The target is a PadR family DNA-binding transcriptional regulator from Clostridium gasigenes.

Target sequence: MSKEAIQFLPLTETTYLILCSLSRPLHGYGIMQQVSDVTEGRILLAPGTLYGALSKLSKDNLISTVSSVMNEDKKKNYILSTLGSEVVKLELVRLEKLLRESKILLGVNESE

Starting nanobody, numbered sequentially along the chain: EVQLVESGGGLVQPGGSLTLSCAASGSTISIYDMAWYRQAPGKKRELVAGIDTDGRTIYMDSVKGRFTISRDNAKNSVYLQMNSLRAEDTAVYYCTAIEGEEGGGAGKPYWGQGTLVTVSS

Here is the predicted structure of the unmutated complex.
Amino acid sequence: MSKEAIQFLPLTETTYLILCSLSRPLHGYGIMQQVSDVTEGRILLAPGTLYGALSKLSKDNLISTVSSVMNEDKKKNYILSTLGSEVVKLELVRLEKLLRESKILLGVNESE
Amino acid sequence: EVQLVESGGGLVQPGGSLTLSCAASGSTISIYDMAWYRQAPGKKRELVAGIDTDGRTIYMDSVKGRFTISRDNAKNSVYLQMNSLRAEDTAVYYCTAIEGEEGGGAGKPYWGQGTLVTVSS
Repeated sequence: MSKEAIQFLPLTETTYLILCSLSRPLHGYGIMQQVSDVTEGRILLAPGTLYGALSKLSKDNLISTVSSVMNEDKKKNYILSTLGSEVVKLELVRLEKLLRESKILLGVNESE
Repeated sequence: EVQLVESGGGLVQPGGSLTLSCAASGSTISIYDMAWYRQAPGKKRELVAGIDTDGRTIYMDSVKGRFTISRDNAKNSVYLQMNSLRAEDTAVYYCTAIEGEEGGGAGKPYWGQGTLVTVSS
């Protein structure tokens, strides 16, 4: 389990944010909006980029699809798989560690 | 590097129609995914519609069936046809160009300056 998840690291920022947004079910518009909101517009997911990423993540078993019955469009919702959840958790730890290490190298001492 | 200029905004009655245009220069839009965002005073910026380089579209639920995004690569322009306008559609509308990279690469967005749409009721 952890061995399989480690092989996906590191993630690109875009892939990581997409996965983070899928801790609960979302459809494509919801993912695009949430990433835009969280990054305050720094990252905008284009439709082609989004659906290319979702296809790859599904193929890699990091996300699953679920049906939405609340929307007349019958849009696919996506959600993290068990493996995807593990990958996100490991990437978070990796990024926290990297941040700490870079502060040491730059001479920036913690809690500032 | 692409520069974007929106036009076509204005005052319109509920139920009316407007066509927004986004003229690009400095680069061809054929290599960009394009989108329209809007922002009303005191609200967060929200995605209205997007169109990829292959013409695949996505819409926010509240505008689906009323708004149509299109692109004309030969004229280096993107359009938003807005029909059946409602007071809730009042906002500044922004055109954006995003490098569409397969595989989840981060594309830097390019923004226009915005065009105001006011739907008076």

Every structure and every effect on binding described here comes from computation, not experiment.

The first design changes the binder's Ile58 to Met, Glu101 to Asn and Gly105 to Phe, and it is predicted to impair binding. In the starting nanobody, our first template, Ile58 in CDR2 rests against target Gly28, Tyr29, Met32, Pro47 and Tyr51. In CDR3, the Glu101 backbone hydrogen-bonds to target Thr49, and Gly105 grazes target Thr14 and Thr49. The variant cannot be placed reliably, so we cannot assign the loss to one edit.

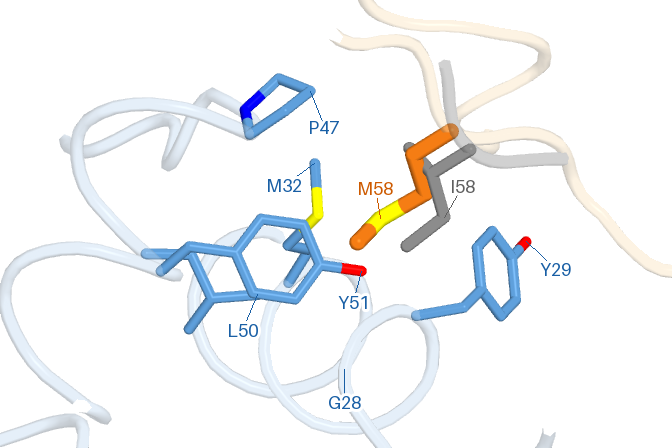
Ile58 to Met, with the old side chain gray, the new one orange and target residues, including Tyr29, Met32, Pro47 and Tyr51, blue. Here and below, any dashes link polar atoms that lie close in one sampled model; the discussion ignores those that don't recur across predictions.

Gly50 to Tyr with Gly104 to Thr gives a large loss in predicted affinity. Gly50 in CDR2 just reaches target Pro47, and the Gly104 backbone in CDR3 hydrogen-bonds to target Thr14. Either site may lack room for a side chain, but there is no dependable pose to check.

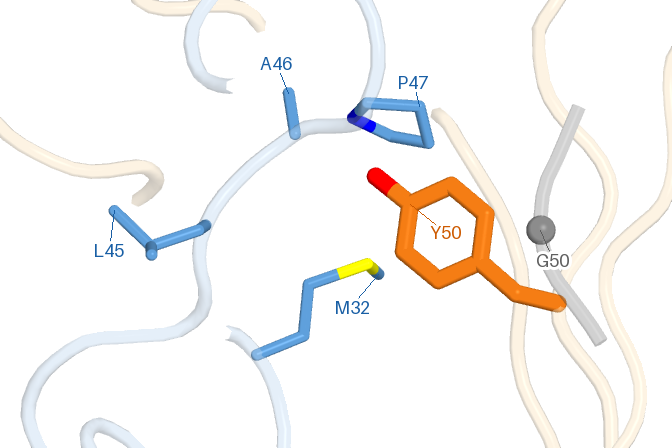
Gly50 to Tyr, near target Met32, Leu45, Ala46 and Pro47.

In a word, the prediction for Asp33 to Tyr with Gly105 to Glu is better. In CDR1, Tyr33 keeps the aspartate's packing against target Ala46 and Pro47 but gives up its hydrogen bond to the target Gly48 backbone. Glu105 hydrogen-bonds to target Thr12 and Thr14, where glycine offered little. An aromatic ring on a nonpolar patch and a carboxylate among hydroxyls could each help, apparently outweighing Ile58's lost contact with target Pro47 and Tyr51. This design becomes the template.

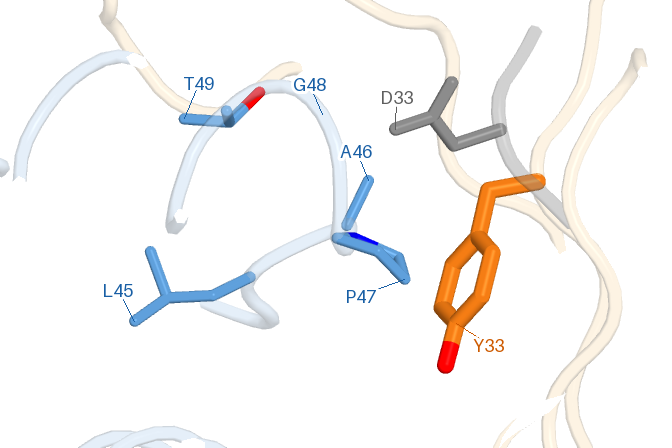
Asp33 to Tyr, beside the target stretch from Leu45 to Thr49.

Computationally, the binder carrying Ile98 to Val binds far more favorably than the template. This CDR3 residue lies against target Leu44 before and after, while framework Tyr37 gains contact with target Ser36. Removing one methyl group may let the surfaces settle together, though the contacts hardly explain so large a gain. Val98 is carried forward.

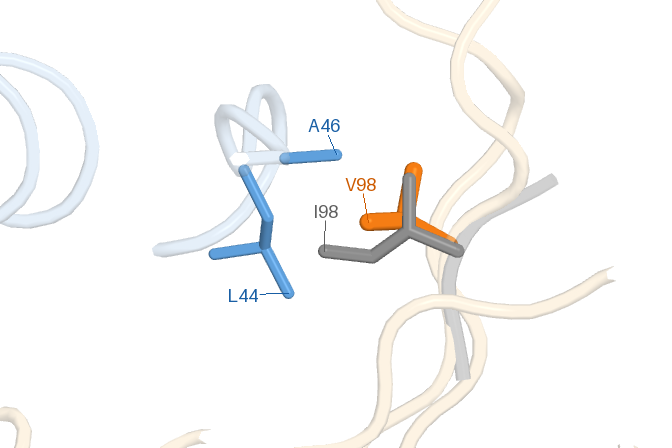
Ile98 to Val, with target Leu44 and Ala46.

Set Tyr33 to Trp, Ile58 to Ser and Pro109 to Met against the template, and the predicted advantage goes heavily to the template. There, Tyr33 covers target Ala46 and Pro47, Ile58 meets target Met32, and Pro109 in CDR3 leans on target Arg42 and Leu44. Reshaping these packing residues together may spoil the fit, but no trustworthy pose emerges.

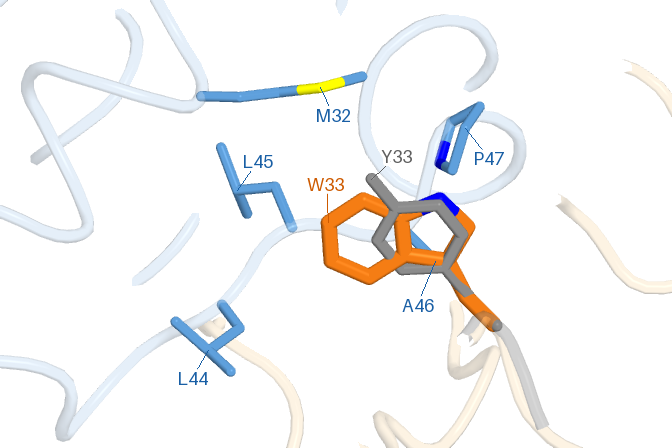
Tyr33 to Trp, laid onto the template's pose, with target Met32 and Leu44 through Pro47.

Taken on its own, Ile31 to Thr appears neutral for predicted binding. Neither side chain at this CDR1 position keeps a steady contact with the target, which probably explains why the added polarity matters little. The template retains Ile31.

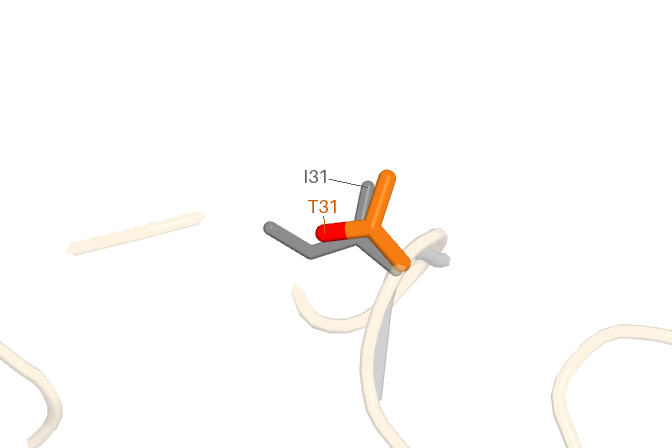
Ile31 to Thr, with no target residue close enough to draw.

The next design combines Thr28 to Ile, Met34 to Val and Tyr59 to Trp, and it is predicted to improve binding. The two CDR1 positions, 28 and 34, make no lasting target contact before or after. In CDR2, Trp59 brushes target Tyr29, which the tyrosine did not, and binder Lys64 no longer sits near target Lys75. Less repulsion between those positive charges could contribute, but no edit can be credited alone. All three enter the template.

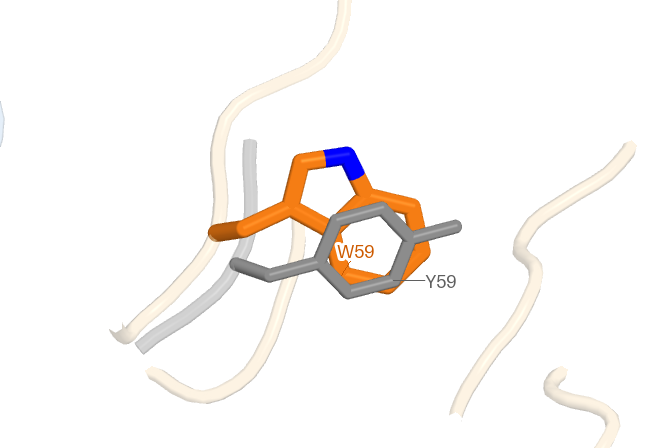
Tyr59 to Trp, with no target residue within drawing range.

Gly100 to Phe, Glu101 to Asp and Ala106 to Leu together bring a steep fall in predicted affinity. With these CDR3 edits the binder shifts, setting Phe100 against target Gly28 and Tyr78, and Leu106 against target Tyr51. The backbone hydrogen bonds from position 101 to target Thr49 and from 106 to target Thr14 disappear, as does framework Trp111's hold on target Gly41. The new hydrophobic contacts seem a poor exchange for those anchors.

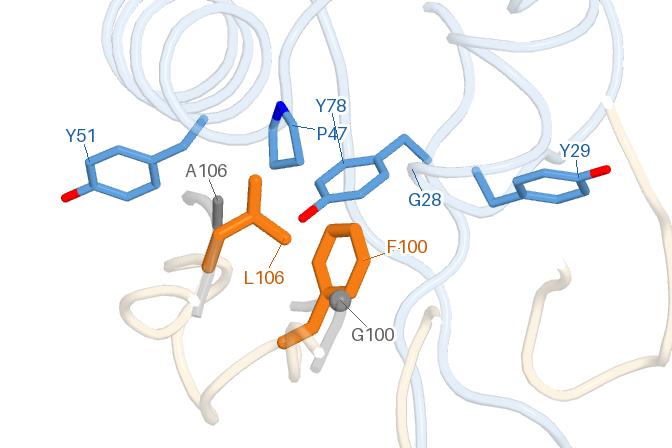
Ala106 to Leu and Gly100 to Phe, with the old binder laid onto the new pose, near target Gly28, Tyr51 and Tyr78.

For Trp59 to Val, the one-word prediction is worse. Valine loses the light touch on target Tyr29. That suggests the large ring is useful here, whether through this contact or by supporting CDR2, and the template keeps it.

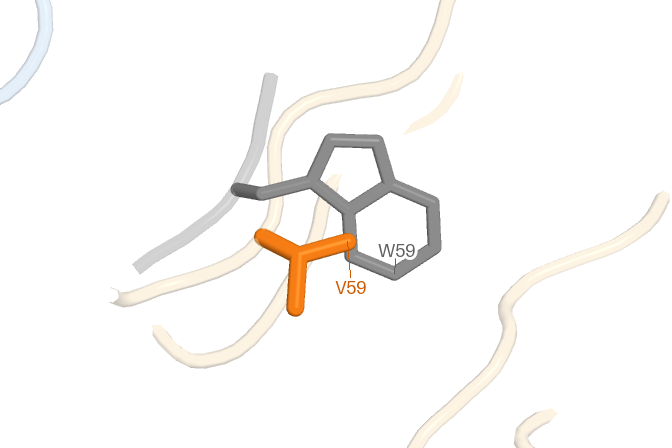
Trp59 to Val, with no target residue near enough to show.

The design carrying Tyr33 to Thr and Gly100 to Arg is computed to bind much less favorably than the template. Tyr33 spans target Leu45, Ala46 and Pro47, whereas threonine reaches only Ala46. Arg100 merely skims target Gly48 and Thr49, where glycine had no steady contact. Lost packing, lost loop flexibility or both could be responsible.

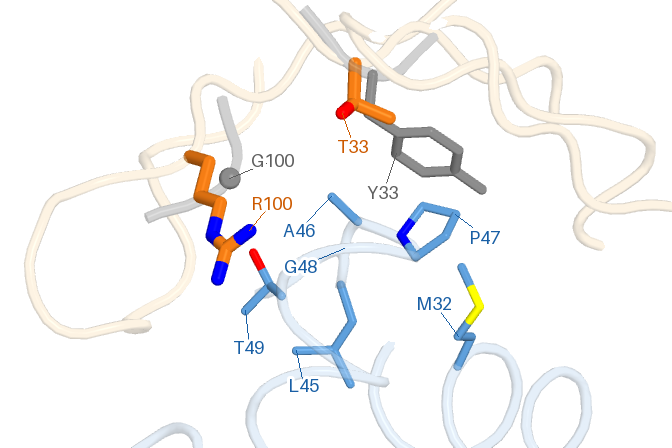
Tyr33 to Thr and Gly100 to Arg, with target Met32 and Leu45 through Thr49.

Between Asp52 to Leu and the template, predicted binding strongly favors the template. Both side chains at this CDR2 position touch target Pro47, but leucine cannot make the aspartate's hydrogen bond to the target Gly48 backbone. Tyr33 also loses target Leu45. Backbone amides near the start of a helix often need an outside acceptor, which may be why aspartate suits this spot.

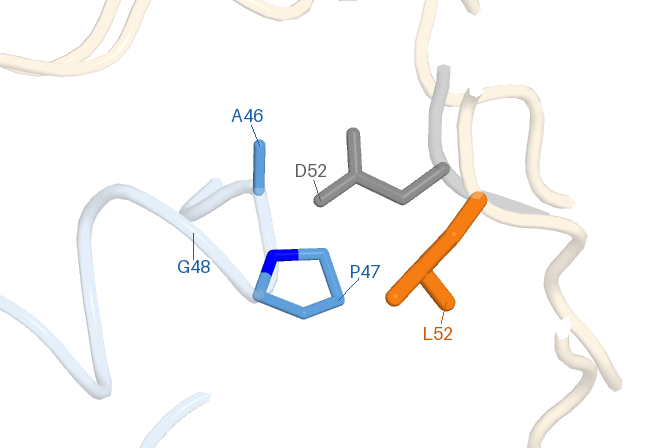
Asp52 to Leu, facing target Ala46, Pro47 and Gly48.

Taken as a pair, Arg56 to Thr and Pro109 to Glu appear to weaken modelled binding greatly. In the template, Arg56 in CDR2 lies against target Pro47, and Pro109 against target Arg42 and Leu44. Threonine may be too short, and glutamate too polar beside the leucine, but the variant's placement is too uncertain to tell.

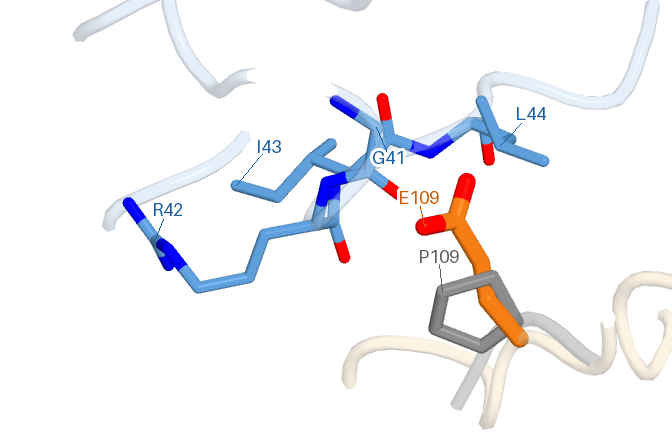
Pro109 to Glu, laid onto the template's pose, beside target Gly41 through Leu44.

Another design brings together Tyr33 to Asn, Arg56 to Asn and Glu105 to Phe, and it is expected to impair binding severely. Tyr33 and Arg56 both meet target Pro47 in the template, while Glu105 hydrogen-bonds to the side chain and backbone of target Thr14. No reliable pose is found, though a phenyl ring could not supply those bonds.

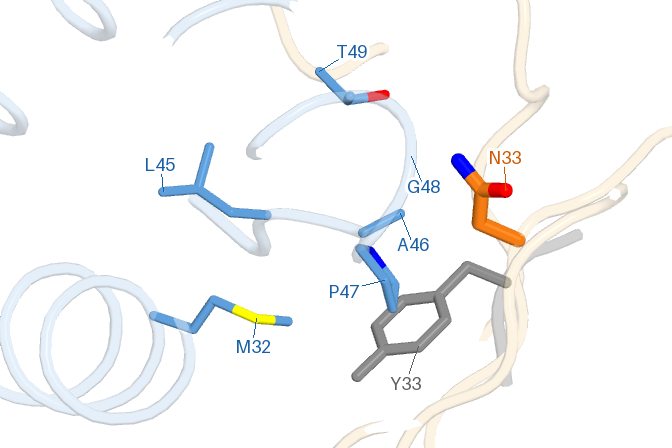
Tyr33 to Asn, with target Met32 and Leu45 through Thr49.

Arg56 to Leu, Gly104 to Tyr and Pro109 to Gln lead to a large drop in predicted affinity. Besides replacing residues that contact target Pro47, Arg42 and Leu44, this puts a bulky ring where glycine sits lightly against target Thr14, Thr15 and Thr49. Crowding is plausible, but the new contacts are unresolved.

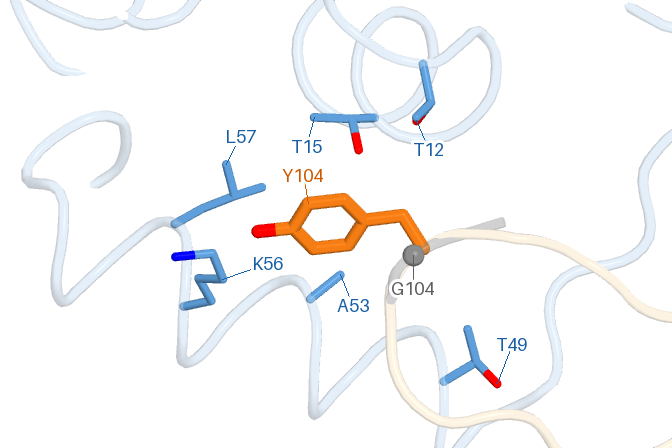
Gly104 to Tyr, among target residues including Thr12, Thr15 and Thr49.

In brief, the prediction for Tyr33 to Met with Val98 to Leu is much worse. The template's ring covers target Leu45 through Pro47, and its valine meets target Leu44. The variant has no convincing pose. Since both replacements are hydrophobic, shape probably matters at one or both sites.

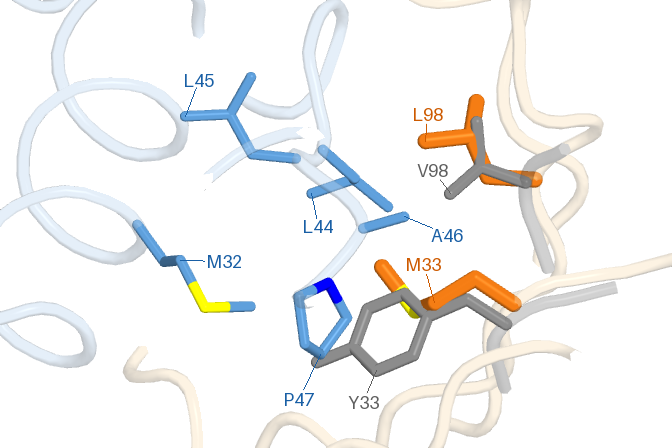
Tyr33 to Met and Val98 to Leu, with target Met32 and Leu44 through Pro47.

Computationally, the binder with Ile58 to Leu binds less well than the template. Leucine still meets target Tyr29 and Met32, and Val98 gains target Ala46. However, Tyr33 loses target Leu45, and Asp52 loses its bond to the target Gly48 backbone. Moving a side chain's branch point seems enough to disturb its neighbors.

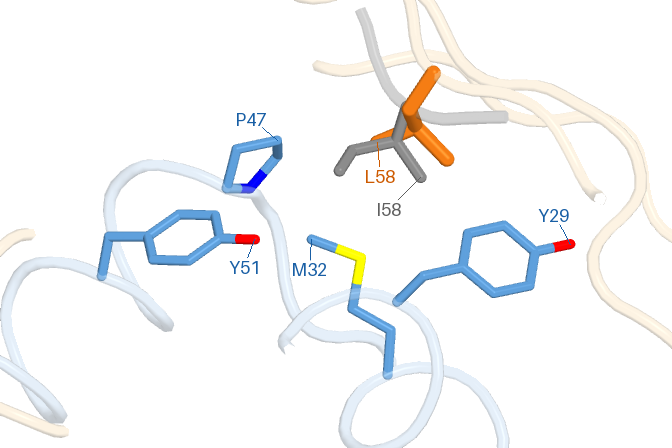
Ile58 to Leu, with target Tyr29, Met32, Pro47 and Tyr51.

Compare Tyr33 to Asn plus Trp59 to Tyr with the template, and the template has the predicted advantage. Asn33 keeps target Ala46 but loses Leu45 and Pro47, and binder Tyr37 parts from target Ser36. Tyr59 still grazes target Tyr29, yet binder Lys64 is again close to target Lys75. Reduced packing and renewed repulsion may both count.

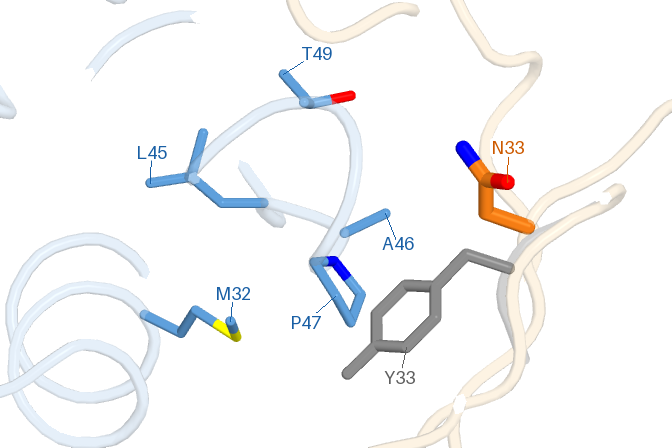
Tyr33 to Asn, near target Met32, Leu45, Ala46, Pro47 and Thr49.

Taken together, Gly100 to Ser and Gly104 to Pro appear highly unfavorable for predicted binding. Gly100 has no steady target contact, and Gly104 only skims target Thr14, Thr15 and Thr49. CDR3 may need backbone angles that glycine readily allows, although without a credible pose this remains an inference.

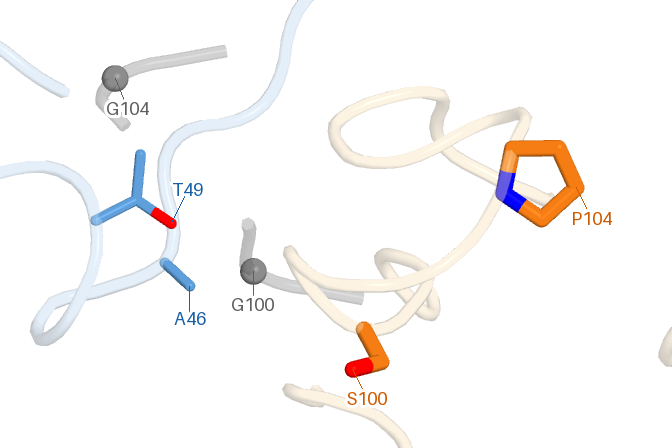
Gly104 to Pro and Gly100 to Ser, laid onto the template's pose, with target Ala46 and Thr49.

The best design overall therefore carries Thr28 to Ile, Asp33 to Tyr, Met34 to Val, Tyr59 to Trp, Ile98 to Val and Gly105 to Glu. Its interface is modelled with confidence, and it is predicted to bind far better than the starting nanobody.

Final sequence: EVQLVESGGGLVQPGGSLTLSCAASGSIISIYYVAWYRQAPGKKRELVAGIDTDGRTIWMDSVKGRFTISRDNAKNSVYLQMNSLRAEDTAVYYCTAVEGEEGGEAGKPYWGQGTLVTVSS

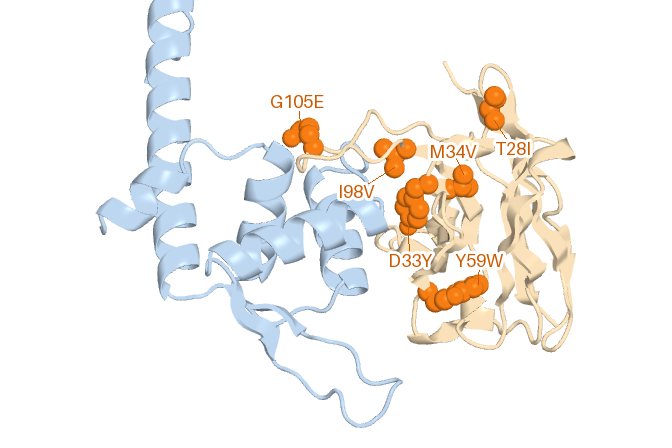
The whole final complex, with the target pale blue, the binder pale orange and side chains that differ from the start as orange spheres.

The predictions favor a binder that fits closely around the target's nonpolar stretch from Leu44 to Pro47. Binder Tyr37, Thr96, Val98, Pro109 and Trp111 surround target Leu44, with compact valine clearly preferred over isoleucine at 98. Binder Tyr33 covers the rest of the stretch, joined by Arg56 at target Pro47. On the neighboring helix, target Tyr29 and Met32 take binder Leu47 and Ile58, where isoleucine does better than leucine. Nearby, tryptophan is preferred over valine at binder position 59.

Around this core, the favored design places acidic side chains where they can accept hydrogen bonds: Asp52 at the target Gly48 backbone and Glu105 at target Thr14. Framework Lys44 and Asp61 form salt bridges with target Asp37 and Lys75, respectively, though no edit tests them.

The predictions argue against trading Asp52 for a hydrophobic residue. They also discourage replacing binder Tyr33, Arg56, Pro109 or the glycines at 50, 100 and 104, with less certainty about each position because those edits always come with others.